Designing a nanobody against Sigma-24

The target is Sigma-24, ECF subfamily, from Candidatus Koribacter versatilis: MNIRTYVGPAPYATGADFCRIFESNMDRLYLLALLLTGDHAVAESCFVTGLQDARGGNRVFKDWADTWARRTVILNAIRAVRPASHKSDHNVSNAVVAEFATGAPLLRALLEMPTFDRFIYVVCVLEGYSDHQCALLIGSTRKAVTEARMRAIETLGDPAFVQQQLHTLENERQLRPERNLDFPGNPLAATA

The starting nanobody, numbered sequentially along its chain, is: DVQLVESGGGLVNPGGSLRLSCAASGRTLSDDVVGWFRQAPGKEREFVVAINSKGDTLDAVSLEGRFTISRDNAKNTVYLQINSLRPEDTAVYYCASDDGRPGFDLREPEFYEYWGQGTLVTVSS

Co-folded model of the target and the binder:
Amino acid sequence: MNIRTYVGPAPYATGADFCRIFESNMDRLYLLALLLTGDHAVAESCFVTGLQDARGGNRVFKDWADTWARRTVILNAIRAVRPASHKSDHNVSNAVVAEFATGAPLLRALLEMPTFDRFIYVVCVLEGYSDHQCALLIGSTRKAVTEARMRAIETLGDPAFVQQQLHTLENERQLRPERNLDFPGNPLAATA
Amino acid sequence: DVQLVESGGGLVNPGGSLRLSCAASGRTLSDDVVGWFRQAPGKEREFVVAINSKGDTLDAVSLEGRFTISRDNAKNTVYLQINSLRPEDTAVYYCASDDGRPGFDLREPEFYEYWGQGTLVTVSS
């Protein structure tokens, strides 16, 4: 038998891993929070609290940490907005809608949808959760989720076009919070 | 049609060991997250241990490493080795599987799509 000295990292994500994930994916994670919350202040809070929850939460496999980070942002957005299928509310600020007017008309259309339908589209269609998984995350029924997803797709058309606009915005950095990165002293990576 | 079938339960003495099996049909477990859960009489179902498709494992810290999961992909079977059995380990043990979207908390039983019927482990007091 061979005794192997294990010197590699543990199979679980560390707090430092999550700091790196949030920093490396800041534009994607912030845009996710903004599309869900419709408000820059609430989106920033979801991003920051999402990092705190990831660092302080249950152990997570290292190779799952990227998706887990996105989950913590989504859960914080759900807590902040409390989307419900029986409400016909729109909770997006006019200033946020206006930011998408010229460069991302499908994302603007997404933001103008009823809040529940927007959450379902983002979580199911853009993030790839099944209707069952989405219902569990939001605290709704599978039927309500399926109906909202179908309404949202009918409104927005082929999801590939929405994904393309997301990709473009993520690369342009238009929606990132202003900050100076002082690596390795990055406040997000070291202190979040 | 997906079925998970647990076996290997029974009556054991304290300090003993037991190996449970979970055989699957209708689904290939090698691509899944597979978890073991247990439910003692009058208690909620609790997480024991899970294994992902890469073979990484996650166990409940309160169980002190006495529970080990392994997988035999050729037999489409997952095992639970239980060592140093105690009377408080008496429970029905269930295996569960899911295609393992990484964003779910695999400790939560409602996120698993497929469940076996359970096998009873009784540790004499």

Every structure and binding outcome here comes from computational prediction, and none was measured.

Round 1. What do P102V and G103Y, made together in CDR3, do to the interaction with the target? Result: They are predicted to loosen it. In the starting design, Pro102 rests against the target's Thr67, and the backbone of Gly103 hydrogen-bonds to the target's Arg71. The variant has no reliable pose. Proline and glycine both shape loops, so replacing them may distort CDR3, but we cannot tell which substitution matters. The starting design remains the incumbent, our best so far.

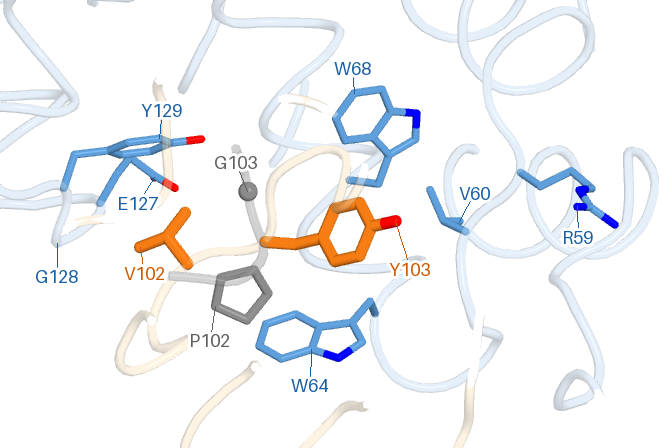
P102V and G103Y near target Trp64, Trp68 and Tyr129, with old side chains gray, new ones orange and target residues blue. Only one of the repeated predictions is pictured each time, with dashes for its possible hydrogen bonds; the text follows the consensus of the predictions, so the two can differ.

Round 2. Is it true or false that R107K, in CDR3, changes binding very little? Result: False; predicted binding deteriorates. Arg107 lies against the target's Asn58 and hydrogen-bonds to the backbone of its Arg59. With lysine, the nanobody cannot be placed with confidence. The charge is the same, which suggests that arginine's reach or its flat, hydrogen-bonding tip is what counts. Arg107 stays.

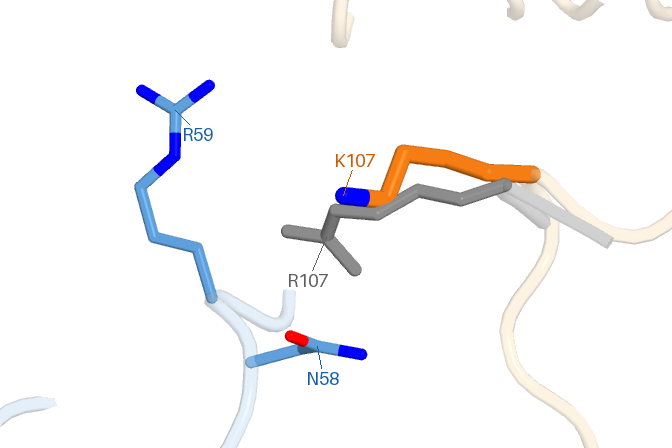
R107K with target Asn58 and Arg59.

Round 3. How does the CDR3 variant F104I compare with the incumbent in affinity? Result: It is predicted to outperform it. Phe104 only grazes the target's Trp64, Trp68 and Gln133, whereas Ile104 packs properly against Trp64. Nearby, the binder's Arg101 gains contact with the target's Gly128. A compact, branched hydrophobic side chain seems to fit beside the tryptophan better than a broad ring does. F104I is carried forward.

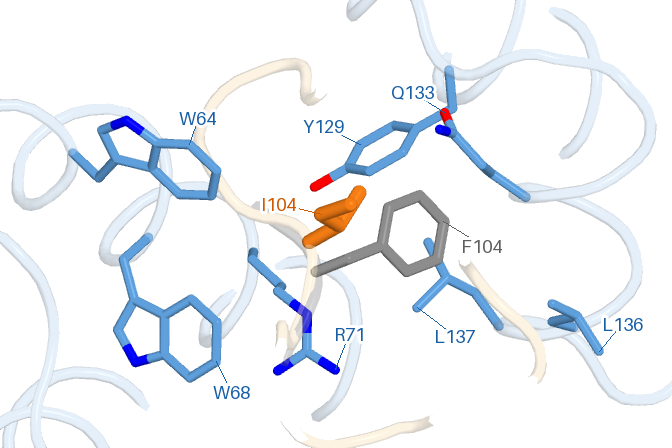
F104I with target Trp64, Trp68 and Gln133.

Round 4. What does T57A, in CDR2, do to the interaction? Result: Nothing notable; the modelled interaction holds. Thr57 hydrogen-bonds to the target's Tyr12 through its backbone, and Ala57 does the same, which probably explains why the side chain can be trimmed. The binder's Arg101 loses its contact with the target's Gly128, at little apparent cost. With no clear gain, the incumbent keeps Thr57.

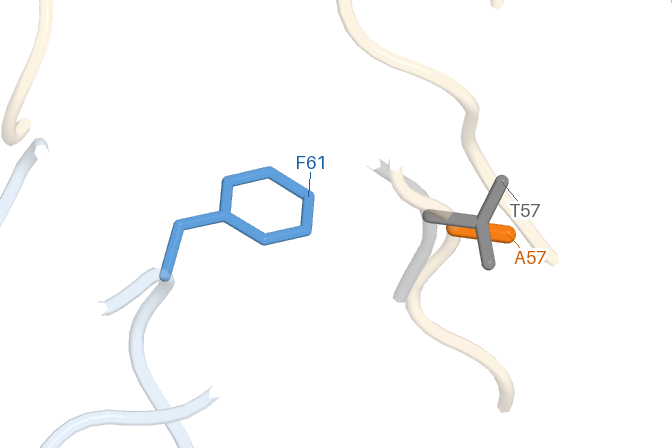
T57A with target Phe61.

Round 5. Is it true or false that N52F in CDR2, with E110F in CDR3, leaves binding much as it was? Result: False; predicted binding deteriorates sharply. Asn52 sits against the target's Phe61, while Glu110 touches its Leu136 and makes a backbone hydrogen bond with its His132. No dependable pose emerges with the two phenylalanines. Each puts a large ring in place of a polar group, and either could be disruptive. Neither is kept.

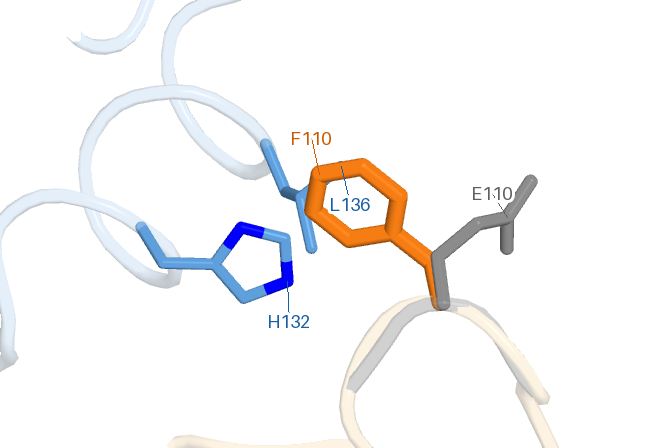
E110F, overlaid on the incumbent's pose, with target His132 and Leu136.

Round 6. How does N52M alone compare with the incumbent in affinity? Result: It is predicted to fall far short. Methionine might seem a natural partner for the target's Phe61, which Asn52 touches, yet the model finds no convincing arrangement for it. Perhaps the space suits only a short side chain, or the asparagine amide helps hold CDR2 in shape. Asn52 stays.

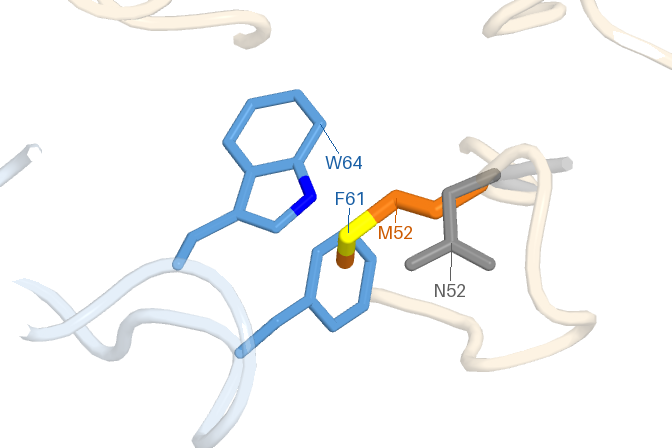
N52M, overlaid on the incumbent's pose, with target Phe61 and Trp64.

Round 7. What do L58I in CDR2 and F111D in CDR3 together do to the interaction? Result: They are predicted to tighten it. Ile58 retains leucine's contacts with the target's Tyr12, Arg59 and Phe61, and adds Val60. Phe111 lay against the target's Gln133, Leu136 and Leu137; Asp111 instead forms a salt bridge with its Arg71. The pose shifts, bringing the binder's Pro102 against the target's Tyr129 and easing its Asp56 away from the like charge of the target's Asp63. The backbone hydrogen bonds from binder Thr57 to target Tyr12 and from binder Asp59 to target Arg59 are lost. Better charge pairing and broader packing plausibly outweigh those losses, though neither substitution can be credited alone. Both are carried forward.

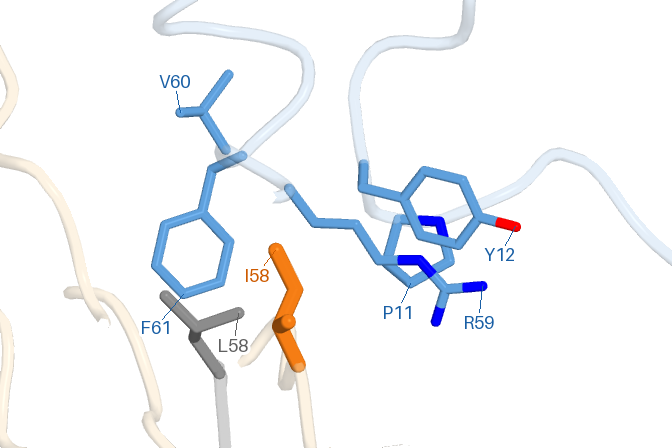
L58I with target Tyr12, Arg59, Val60 and Phe61.

Round 8. Is it true or false that G100Y, in CDR3, makes little difference to binding? Result: False; binding is expected to be much weaker. Gly100 just brushes the target's Trp64, and with tyrosine the complex has no trustworthy pose. A light contact need not mean spare room: the ring may crowd the tryptophan, or the loop may need glycine's backbone freedom. Gly100 stays.

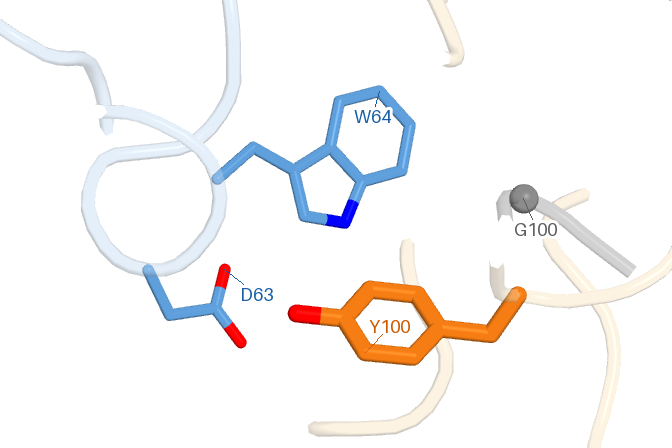
G100Y, overlaid on the incumbent's pose, with target Asp63 and Trp64.

Round 9. How does N52F, now on its own, compare with the incumbent in affinity? Result: Its predicted affinity is far lower. Asn52 still lies against the target's Phe61, and Phe52 gives no reliable placement. This substitution could therefore account for round 5, leaving the effect of E110F unknown. As with methionine, added bulk or the missing amide is a likely cause. The incumbent is unchanged.

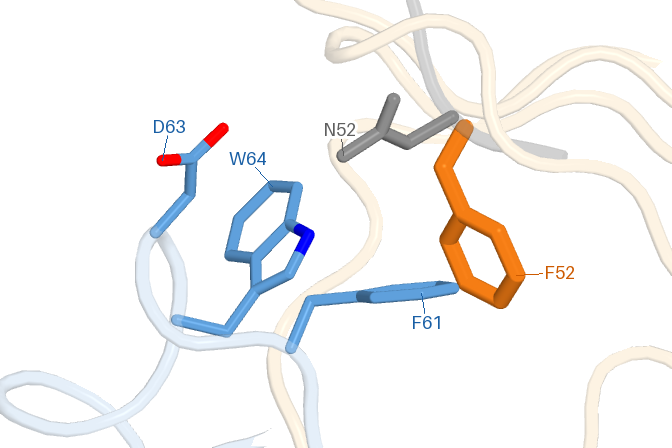
N52F with target Phe61, Asp63 and Trp64.

Round 10. What does I104G, in CDR3, do to the interaction? Result: It greatly loosens the modelled interaction. Glycine removes the side chain that packs against the target's Trp64, and the pose becomes uncertain. It may also make the loop too flexible. Taken with round 3, this suggests that the position needs hydrophobic bulk of a particular shape. Ile104 stays.

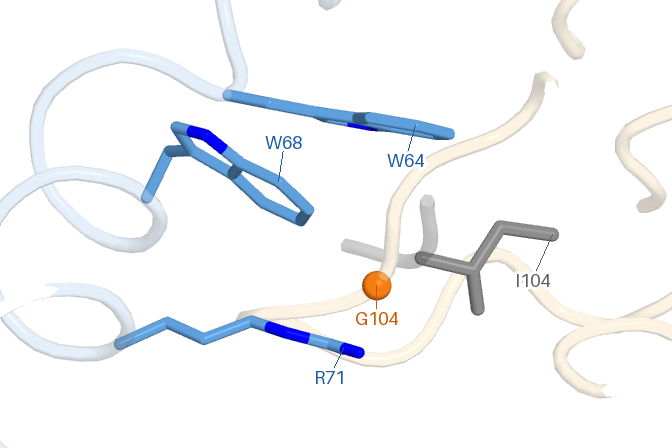
I104G, overlaid on the incumbent's pose, with target Trp64, Trp68 and Arg71.

Round 11. Is it true or false that K54Y in CDR2, with G100F in CDR3, changes binding very little? Result: False; predicted binding drops steeply. Lys54 lies against the target's Asp63 and forms a salt bridge with it, which neutral tyrosine cannot do. Gly100, at the edge of the target's Trp64, again becomes a ring. The variant cannot be confidently positioned. Given round 8, G100F may be enough to explain this, so the lysine's importance remains open. Both substitutions are dropped.

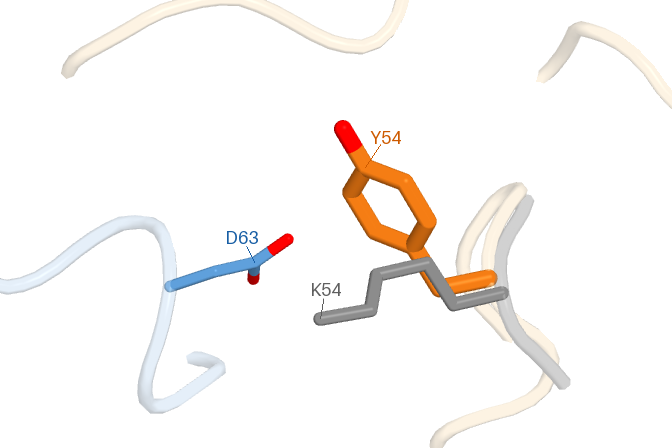
K54Y, overlaid on the incumbent's pose, with target Asp63.

Round 12. How does the CDR2 variant A50S compare with the incumbent in affinity? Result: It is computed to fall far short. Ala50 makes only glancing contact with the target's Phe61, yet serine leaves no dependable pose. The contacts do not explain so large an effect, although a hydroxyl may be unwelcome in nonpolar surroundings. Ala50 stays.

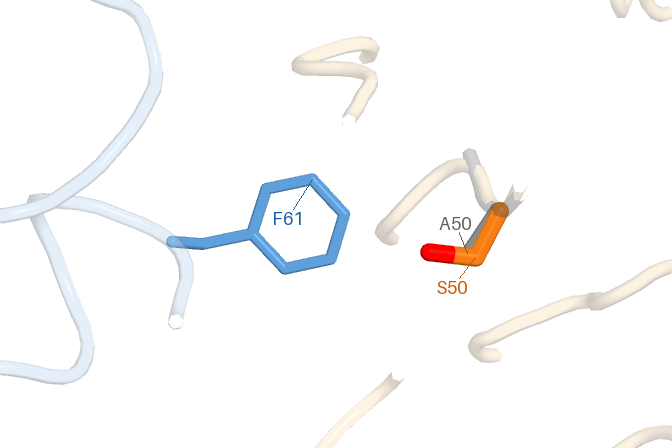
A50S, overlaid on the incumbent's pose, with target Phe61.

Round 13. What do N52Y and I58R, both in CDR2, do to the interaction? Result: They are predicted to loosen it severely. Asn52 touches the target's Phe61, and Ile58 nestles against its Tyr12, Arg59, Val60 and Phe61. The model cannot settle the variant on the target. Tyrosine is another large replacement at 52, while arginine brings positive charge to a largely hydrophobic patch that already includes an arginine. Either could be responsible, and neither is kept.

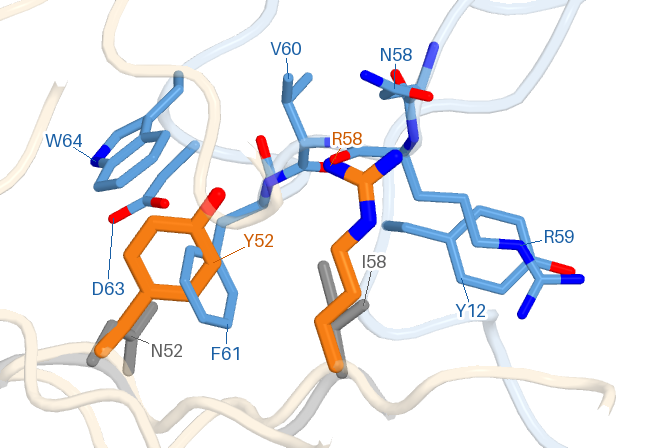
N52Y and I58R, overlaid on the incumbent's pose, with target Tyr12, Arg59, Val60 and Phe61.

Round 14. Is it true or false that D56N in CDR2, with L106Y in CDR3, has little effect on binding? Result: False; expected binding is far poorer. Asp56 rests on the target's Pro11 and Phe61, and Leu106 packs against its Phe61 and Trp64. The variant yields no convincing pose. Tyrosine may be too large beside those two rings, but losing the aspartate's charge could also matter. The incumbent stands.

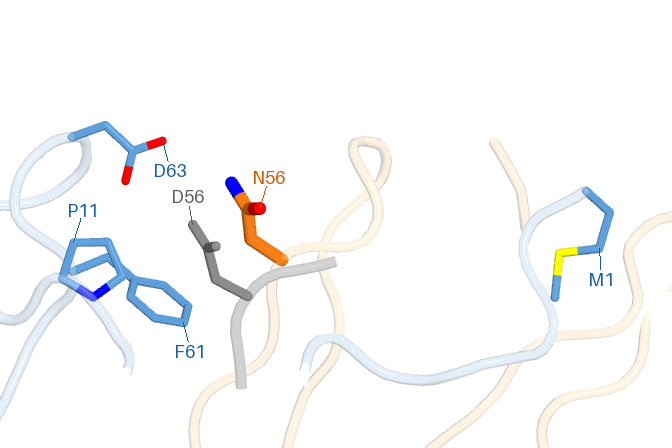
D56N with target Pro11, Phe61 and Asp63.

Round 15. How does the CDR3 variant G103A compare with the incumbent in affinity? Result: It comes out ahead in the prediction. Gly103 offered a backbone hydrogen bond to the target's Arg71; Ala103 instead packs against its Trp64 and Thr67, while the binder's Pro102 gives up contact with Thr67. The methyl group probably fills a small gap, one that the tyrosine of round 1 may have overfilled. G103A is carried forward.

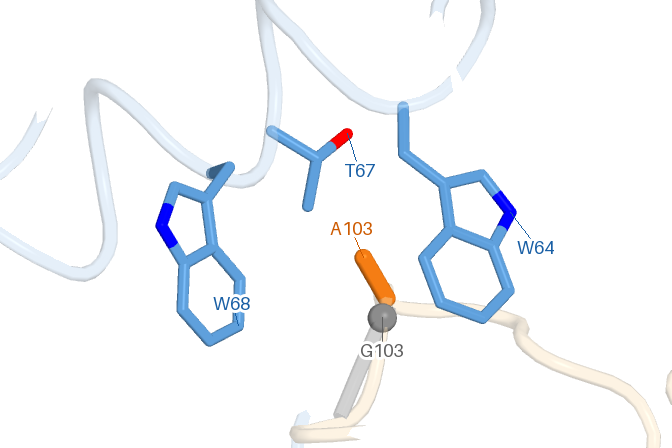
G103A with target Trp64, Thr67 and Trp68.

The best design overall combines L58I, G103A, F104I and F111D. It has a confidently modelled interface and is predicted to bind far better than the starting nanobody.

Its sequence is: DVQLVESGGGLVNPGGSLRLSCAASGRTLSDDVVGWFRQAPGKEREFVVAINSKGDTIDAVSLEGRFTISRDNAKNTVYLQINSLRPEDTAVYYCASDDGRPAIDLREPEDYEYWGQGTLVTVSS

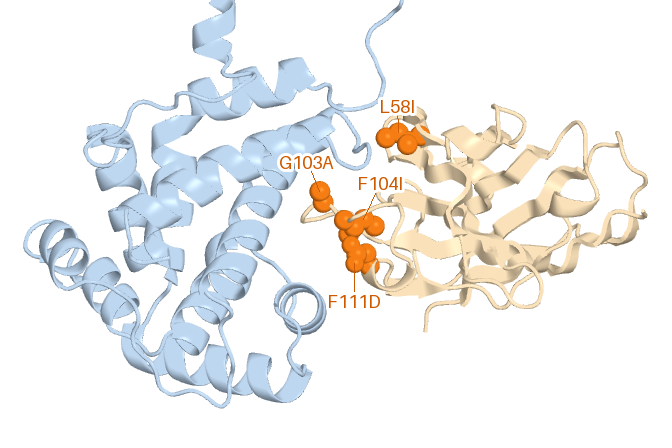
The final complex, with the target pale blue, the binder pale orange and the side chains that differ from the start as orange spheres.

What, then, does this target want? The predictions favor closely fitted aliphatic side chains around its Phe61 and Trp64. The binder's Val33 and Leu106 touch both rings, Ile58 covers the patch from Tyr12 to Phe61, and Ala103 and Ile104 lie against Trp64. The short polar side chains of its Asn52 and Asp56 also meet Phe61, and Pro102 rests on the target's Gly128 and Tyr129.

Around this core, the favored design pairs Asp111 with the target's Arg71, although that substitution was tested only alongside L58I. The binder's Asp105 hydrogen-bonds to the target's Asn58 and touches Trp68, Arg107 also meets Asn58, and Glu110 lies against Leu136.

The predictions argue against large side chains at binder positions 52 and 100, serine at 50, glycine at 104 and lysine at 107. Every variant that introduced an aromatic ring was predicted to bind worse, though often with a second substitution present. On this aromatic surface, the models favor modest adjustments of shape over added bulk.